# Changing a nanobody against a Pedomonas DUF1491 family protein

The target is a DUF1491 family protein from Pedomonas, possibly a single domain of it.

Target sequence: MMLPRLATRVWVSALVRRCNVQGVAATVIRHGYDEAGAVLLLARHRSGECQLFGATQQGIGQQDGGQRAWLALTGREPVSEADAEAIIEKQRRFDPDLWVVELETDTPQDFLDEVVLSQ

Starting nanobody, numbered sequentially along the chain: QVQLVESGGGLVQPGGSLRLSCAASGFTLRDYTMGWFRQDPGKEREFVAALRRGRDTTAYADSVKGRFTISRDNAKNTLYLQMNNPKPEDTAVYYCARARVPFLTPDDHLYDYWGQGTQVTVSS

All structures and binding outcomes here are computed predictions, and none has been measured.

## 1. Phe103Val

With Phe103Val in CDR3, the binder was predicted to grip the target far worse. The phenylalanine had packed against the target's Ala38, Leu40, Gln91, Asp95 and Leu98. With valine there was no reliable model of the complex, so I could only infer the cause. Valine is also hydrophobic, but it is short and branches next to the backbone, and it probably could not reach across that patch. The starting design remained the current lead.

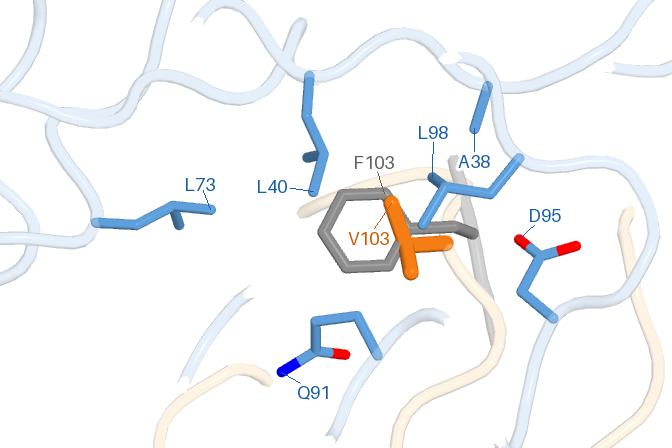
Phe103Val beside target Ala38, Leu40, Gln91, Asp95 and Leu98, with the old side chain gray, the new one orange and the target's residues blue. In every panel, a dashed line is a polar contact in that particular model; the text counts only contacts that most of the models share.

## 2. Leu104Tyr

What Leu104Tyr did, basically, was sharply reduce predicted binding. This CDR3 leucine had rested against the target's Phe94 and Asp95 while its backbone hydrogen-bonded to Asp95. The tyrosine version gave no trustworthy pose. A long, rigid ring may not have fitted without displacing that backbone, which would cost both packing and a hydrogen bond. Leucine stayed.

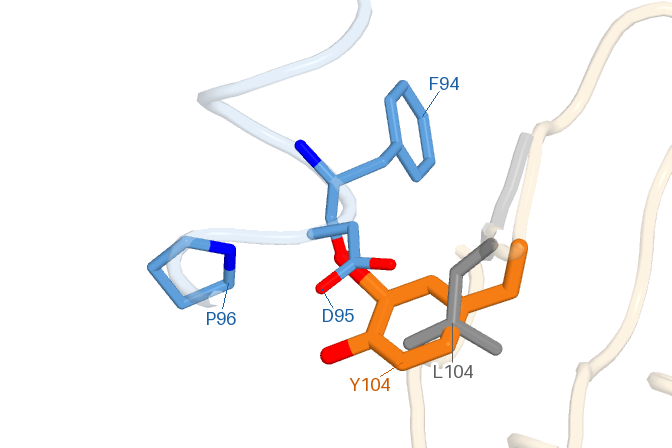
Leu104Tyr with target Phe94, Asp95 and Pro96.

## 3. Pro106Phe

With Pro106Phe, the binder appeared in the predictions to bind less tightly. The CDR3 proline had packed against Phe94 on a target helix, and the new design could not be placed with confidence. Pairing two aromatic rings can work, but this swap added bulk and removed proline's restraint on the loop. Either could have been responsible, and the change was dropped.

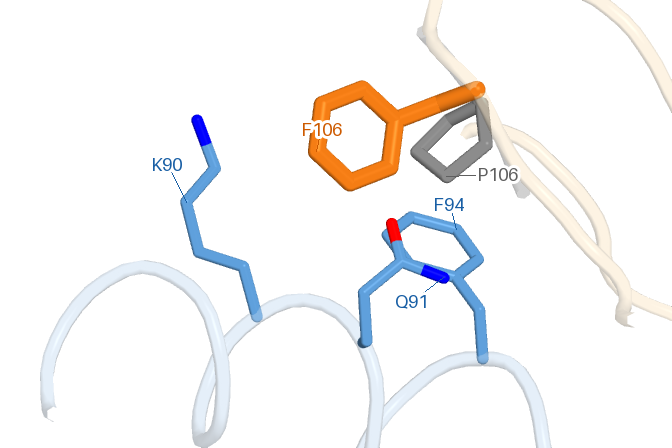
Pro106Phe with target Lys90, Gln91 and Phe94.

## 4. Ala59Asp

Introduced into the current lead, Ala59Asp produced a loss in predicted binding. Ala59, in CDR2, was another binder residue touching the target's Phe94. No dependable pose emerged for aspartate. My reading is that a carboxylate was a poor neighbor for that nonpolar ring, since it would give up water without gaining a partner. Alanine was kept.

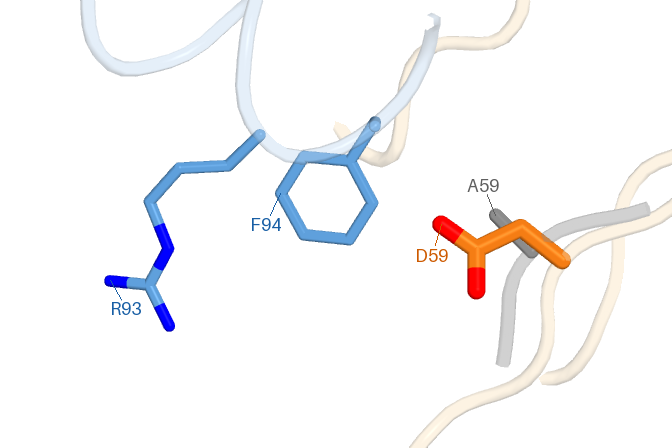
Ala59Asp with target Arg93 and Phe94.

## 5. Tyr32Ile

Introducing Tyr32Ile into CDR1 left the binder's predicted affinity about the same. Isoleucine packed against the target's Gln57, as tyrosine had, and the binder's Leu110 picked up a contact with target Leu73. That suggested the tyrosine's ring and hydroxyl were not essential for covering Gln57. The starting design was still the current lead.

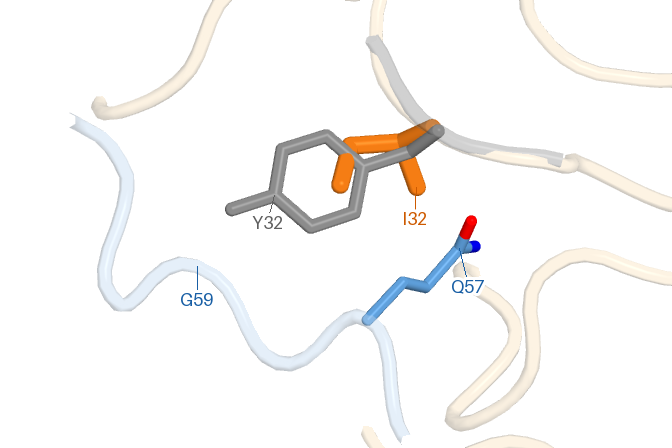
Tyr32Ile with target Gln57 and Gly59.

## 6. Pro102Asn

The way I see it, Pro102Asn was a non-event for predicted binding. The CDR3 proline had packed against the target's Ala38 and Gln57, whereas asparagine lay against Ala55. Elsewhere, binder Leu110 met target Leu73, and the backbone of binder Ala99 lost its hydrogen bond to Gln57. The loop seemed able to do without proline here, but the new contacts apparently only balanced the old. The change was not kept.

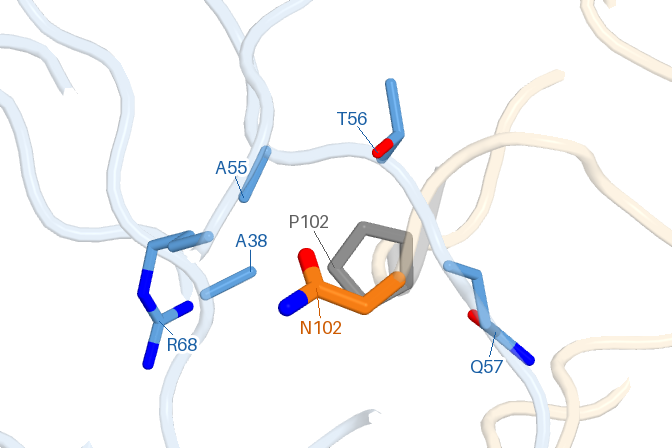
Pro102Asn with target Ala38, Ala55, Thr56 and Gln57.

## 7. Tyr32Trp and Pro102Glu

With Tyr32Trp and Pro102Glu together, the binder was predicted to grip the target far better. Tryptophan's larger ring kept the contact with target Gln57 and extended it to Gln58. Glutamate left proline's place by Ala38 and Gln57, formed a salt bridge with target Arg5, and packed against Ala55 and Thr56. It also made a backbone-to-backbone hydrogen bond with Ala55.

The surrounding hydrogen bonds were rearranged. The backbones of binder Thr33, Ala99 and Arg100 let go of Gln57, while Arg100 bonded to Thr56 and Gln58, and binder Arg53 bonded to Gln57. Charge pairing and broader packing were both plausible sources of the gain, and this design could not separate them. Both changes went into the new current lead.

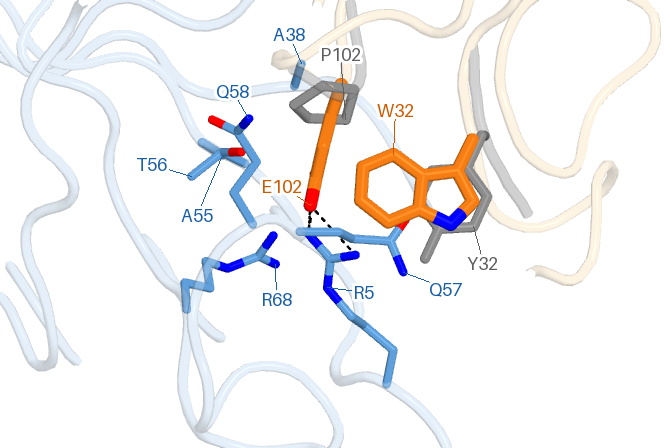
Tyr32Trp and Pro102Glu with target Arg5, Ala55, Thr56, Gln57 and Gln58.

## 8. Asp31Leu and Thr57Lys

What Asp31Leu and Thr57Lys did, basically, was leave predicted binding as it was. In CDR1, leucine only grazed target Gln57, like the aspartate before it. In CDR2, lysine was as loosely associated with target Asp97 as threonine had been, and the binder's Arg52 lost its salt bridge to that aspartate. Putting a positive charge near an acid did not by itself create an ion pair. Neither change was carried forward.

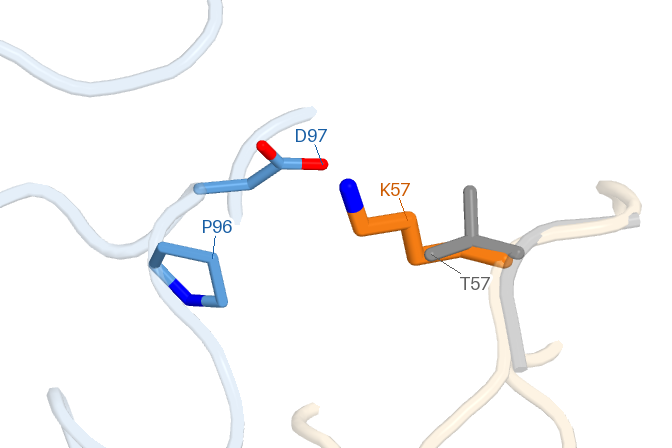
Thr57Lys with target Pro96 and Asp97.

## 9. His109Tyr

With His109Tyr, the modelled binder appeared to hold the target just as tightly. Neither histidine nor tyrosine made a lasting contact with the target from this CDR3 position, so the larger ring presumably had nothing to work with. Histidine stayed.

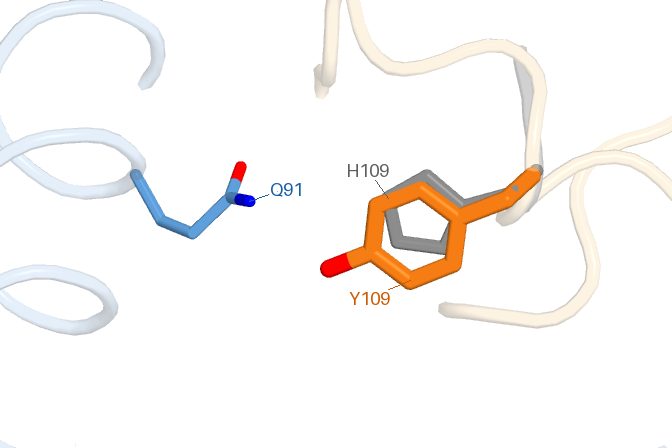
His109Tyr with target Gln91.

## 10. Phe103Leu

Introduced into the current lead, Phe103Leu produced no net change in predicted binding. Phenylalanine had packed against the target's Ala38, Leu40, Leu73, Gln91, Asp95 and Leu98, while leucine only brushed these and Val39. Binder Val101 gained packing on target Leu71, but binder Arg53 and Asp107 lost their hydrogen bonds to Gln57 and Gln91, respectively.

An aromatic ring was apparently not required. Leucine reaches farther than valine, which may explain why it was tolerated, although the two were tried in different backgrounds. Phenylalanine was retained.

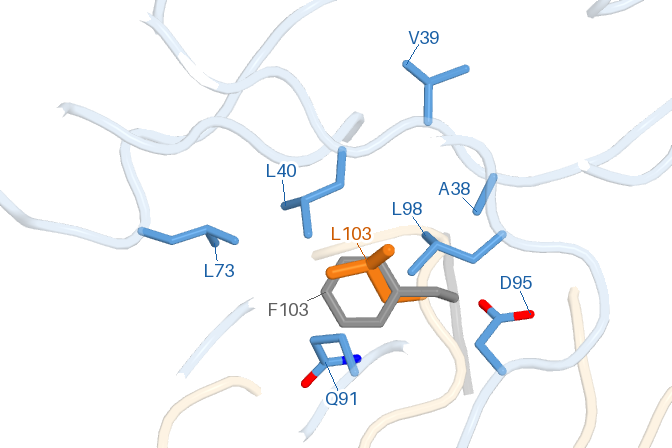
Phe103Leu with target Ala38, Leu40, Leu73, Gln91, Asp95 and Leu98.

## 11. Arg52Asn

Introducing Arg52Asn into CDR2 increased the binder's predicted affinity. Arginine had formed salt bridges with the target's Asp95 and Asp97 and a hydrogen bond to the backbone of Ala36. Asparagine hydrogen-bonded to the same aspartates instead. Elsewhere, binder Arg53 lost its hydrogen bond to Gln57, Thr105 lost its bond to Gln91, and Asp107 stopped packing against target Lys90.

These contacts, mostly losses, did not explain the gain. Possibly a compact amide suited the acidic loop with less crowding than a long arginine. This design became the current lead.

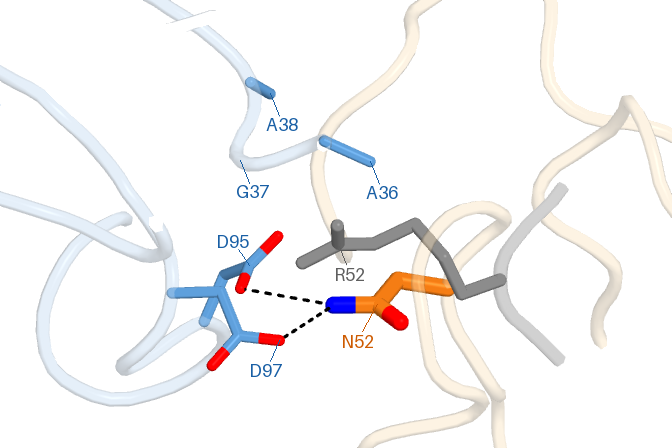
Arg52Asn with target Ala36, Asp95 and Asp97.

## 12. Val101Phe

The way I see it, Val101Phe was a gain for predicted binding. This CDR3 valine had made only glancing contact with the target's Ala55, Thr56 and Leu71. Phenylalanine settled against Gly54, Leu71 and Leu73 on and beside the target's strands. Glycine leaves room for a ring and leucines offer a greasy surface, so filling that space was a likely source of the improvement.

Nearby, binder Trp32 gained packing on Gln58, and Glu102 gained packing on Thr56 and a hydrogen bond to Gln57. Binder Arg100 and Phe103 gave up packing on Gln58 and Leu40, respectively. The change joined the current lead.

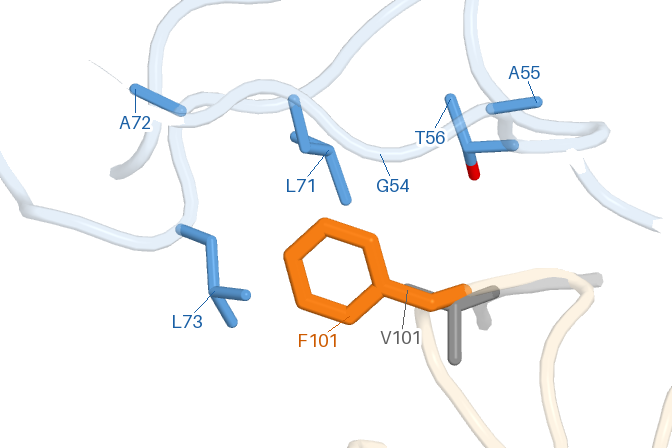
Val101Phe with target Gly54, Ala55, Thr56, Leu71 and Leu73.

## 13. Glu102Ala

With Glu102Ala, the binder was predicted to grip the target far worse. The salt bridge to target Arg5 disappeared, along with the hydrogen bonds to Ala55 and Gln57. Alanine sat against Ala38 and Gln57, just as the original proline had, and the backbones of binder Thr33, Ala99 and Arg100 returned to Gln57. Binder Arg100 also lost its bond to Thr56, and Phe103 came off Leu98.

Trp32 was still present, so this design isolated the importance of glutamate. Neither alanine nor the earlier asparagine could supply its charge, and I inferred that pairing with Arg5 helped hold the loop in the better arrangement. Glu102 stayed.

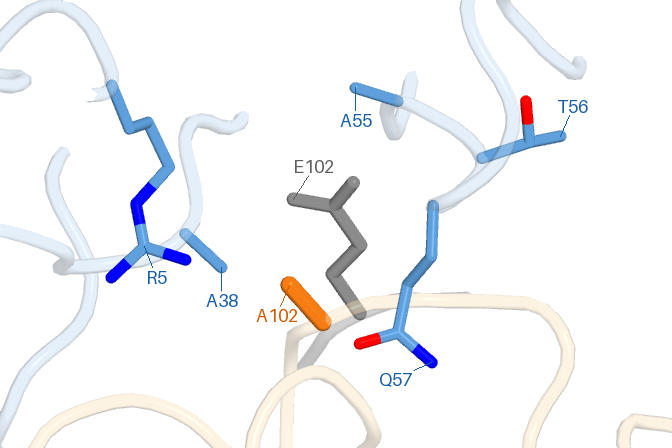
Glu102Ala with target Arg5, Ala38, Ala55, Thr56 and Gln57.

## 14. Glu102Val and Leu110Val

What Glu102Val and Leu110Val did, basically, was cut predicted binding steeply. Val102 lost the Arg5 salt bridge and fell back against target Ala38 and Gln57. Further along CDR3, Leu110 had packed on target Leu73, whereas the shorter valine merely skimmed Leu71. Binder Arg55 also lost packing on Asp97, and Arg100 lost its backbone bond to Thr56.

Given the alanine result, removing glutamate could have been enough to cause the drop, so the cost of Leu110Val remained unknown. Both changes were discarded.

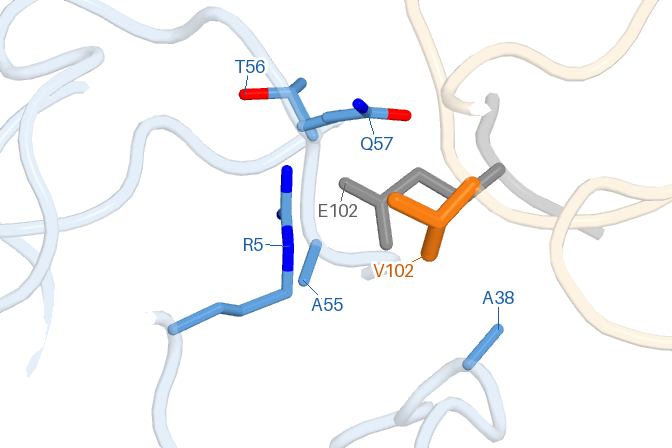
Glu102Val with target Arg5, Ala38, Ala55, Thr56 and Gln57.

## 15. Asp31Glu

With Asp31Glu, the binder appeared to bind about as tightly in the predictions. Aspartate packed against target Gln57 in the current lead, and the longer glutamate touched it only lightly. Together with the earlier leucine, this suggested a tolerant position at the edge of the interface. Aspartate was kept.

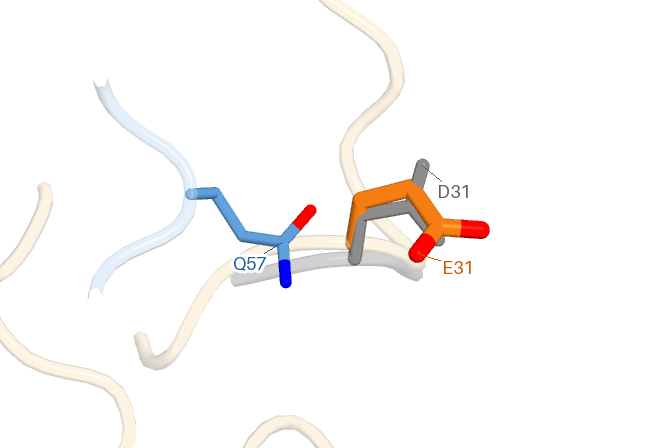
Asp31Glu with target Gln57.

## 16. Phe101Asp and Thr105Lys

Introduced into the current lead, Phe101Asp and Thr105Lys produced a large loss in predicted binding. Phe101 had covered the target's Gly54, Leu71 and Leu73, while Thr105, also in CDR3, had only light contact with Gln91 and Phe94. The new design yielded no credible pose. I suspected the aspartate most, because it put a charge on a hydrophobic patch, but the lysine was never tested alone and may have contributed. Neither change was kept.

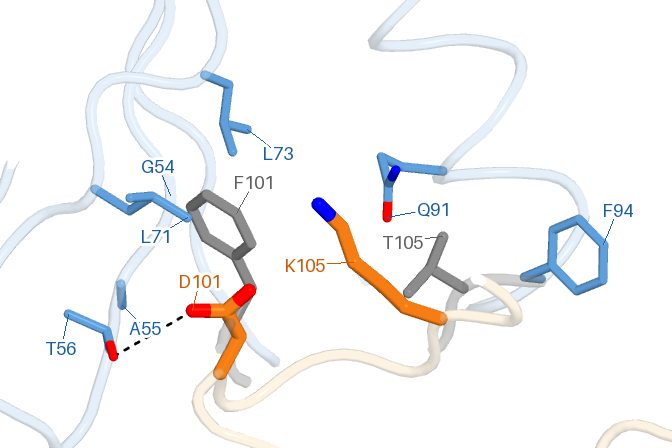
Phe101Asp and Thr105Lys with target Gly54, Leu71, Leu73, Gln91 and Phe94.

## The best design and what the target wants

Design 12 was the best overall, carrying Tyr32Trp, Arg52Asn, Val101Phe and Pro102Glu. It was predicted to bind far better than the starting nanobody, with a confidently modelled interface.

Final sequence: QVQLVESGGGLVQPGGSLRLSCAASGFTLRDWTMGWFRQDPGKEREFVAALNRGRDTTAYADSVKGRFTISRDNAKNTLYLQMNNPKPEDTAVYYCARARFEFLTPDDHLYDYWGQGTQVTVSS

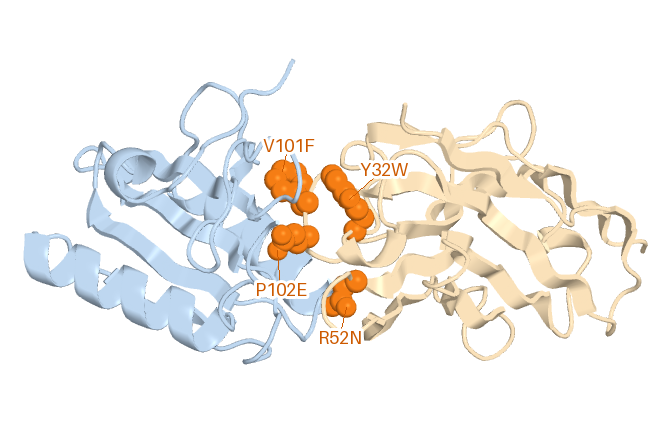
The whole final complex, with the target pale blue, the binder pale orange and side chains that differ from the start as orange spheres.

The predictions favored an interface centered on binder positions 101 to 104. They favored a large hydrophobic ring at 101 over target Gly54, Leu71 and Leu73, and glutamate at 102 to pair with Arg5 and bond to the Ala55 backbone. Position 103 suited phenylalanine or leucine, and 104 suited leucine, with its backbone bonded to Asp95.

Around that core, the models kept target Phe94 surrounded by the binder's Phe47, Ala59, Leu104 and Pro106, and paired binder Arg55 with Asp97 and binder Asp107 with Lys90. They preferred a small polar asparagine to arginine at 52, beside Asp97. Trp32 covered Gln57 and Gln58, though its own contribution was never isolated, while the changes tried at 31, 57 and 109 made little difference.

The predictions argued against removing the acid at 102, shrinking 103 to valine, putting bulky rings at 104 or 106, and placing aspartate at 59 or, probably, at 101.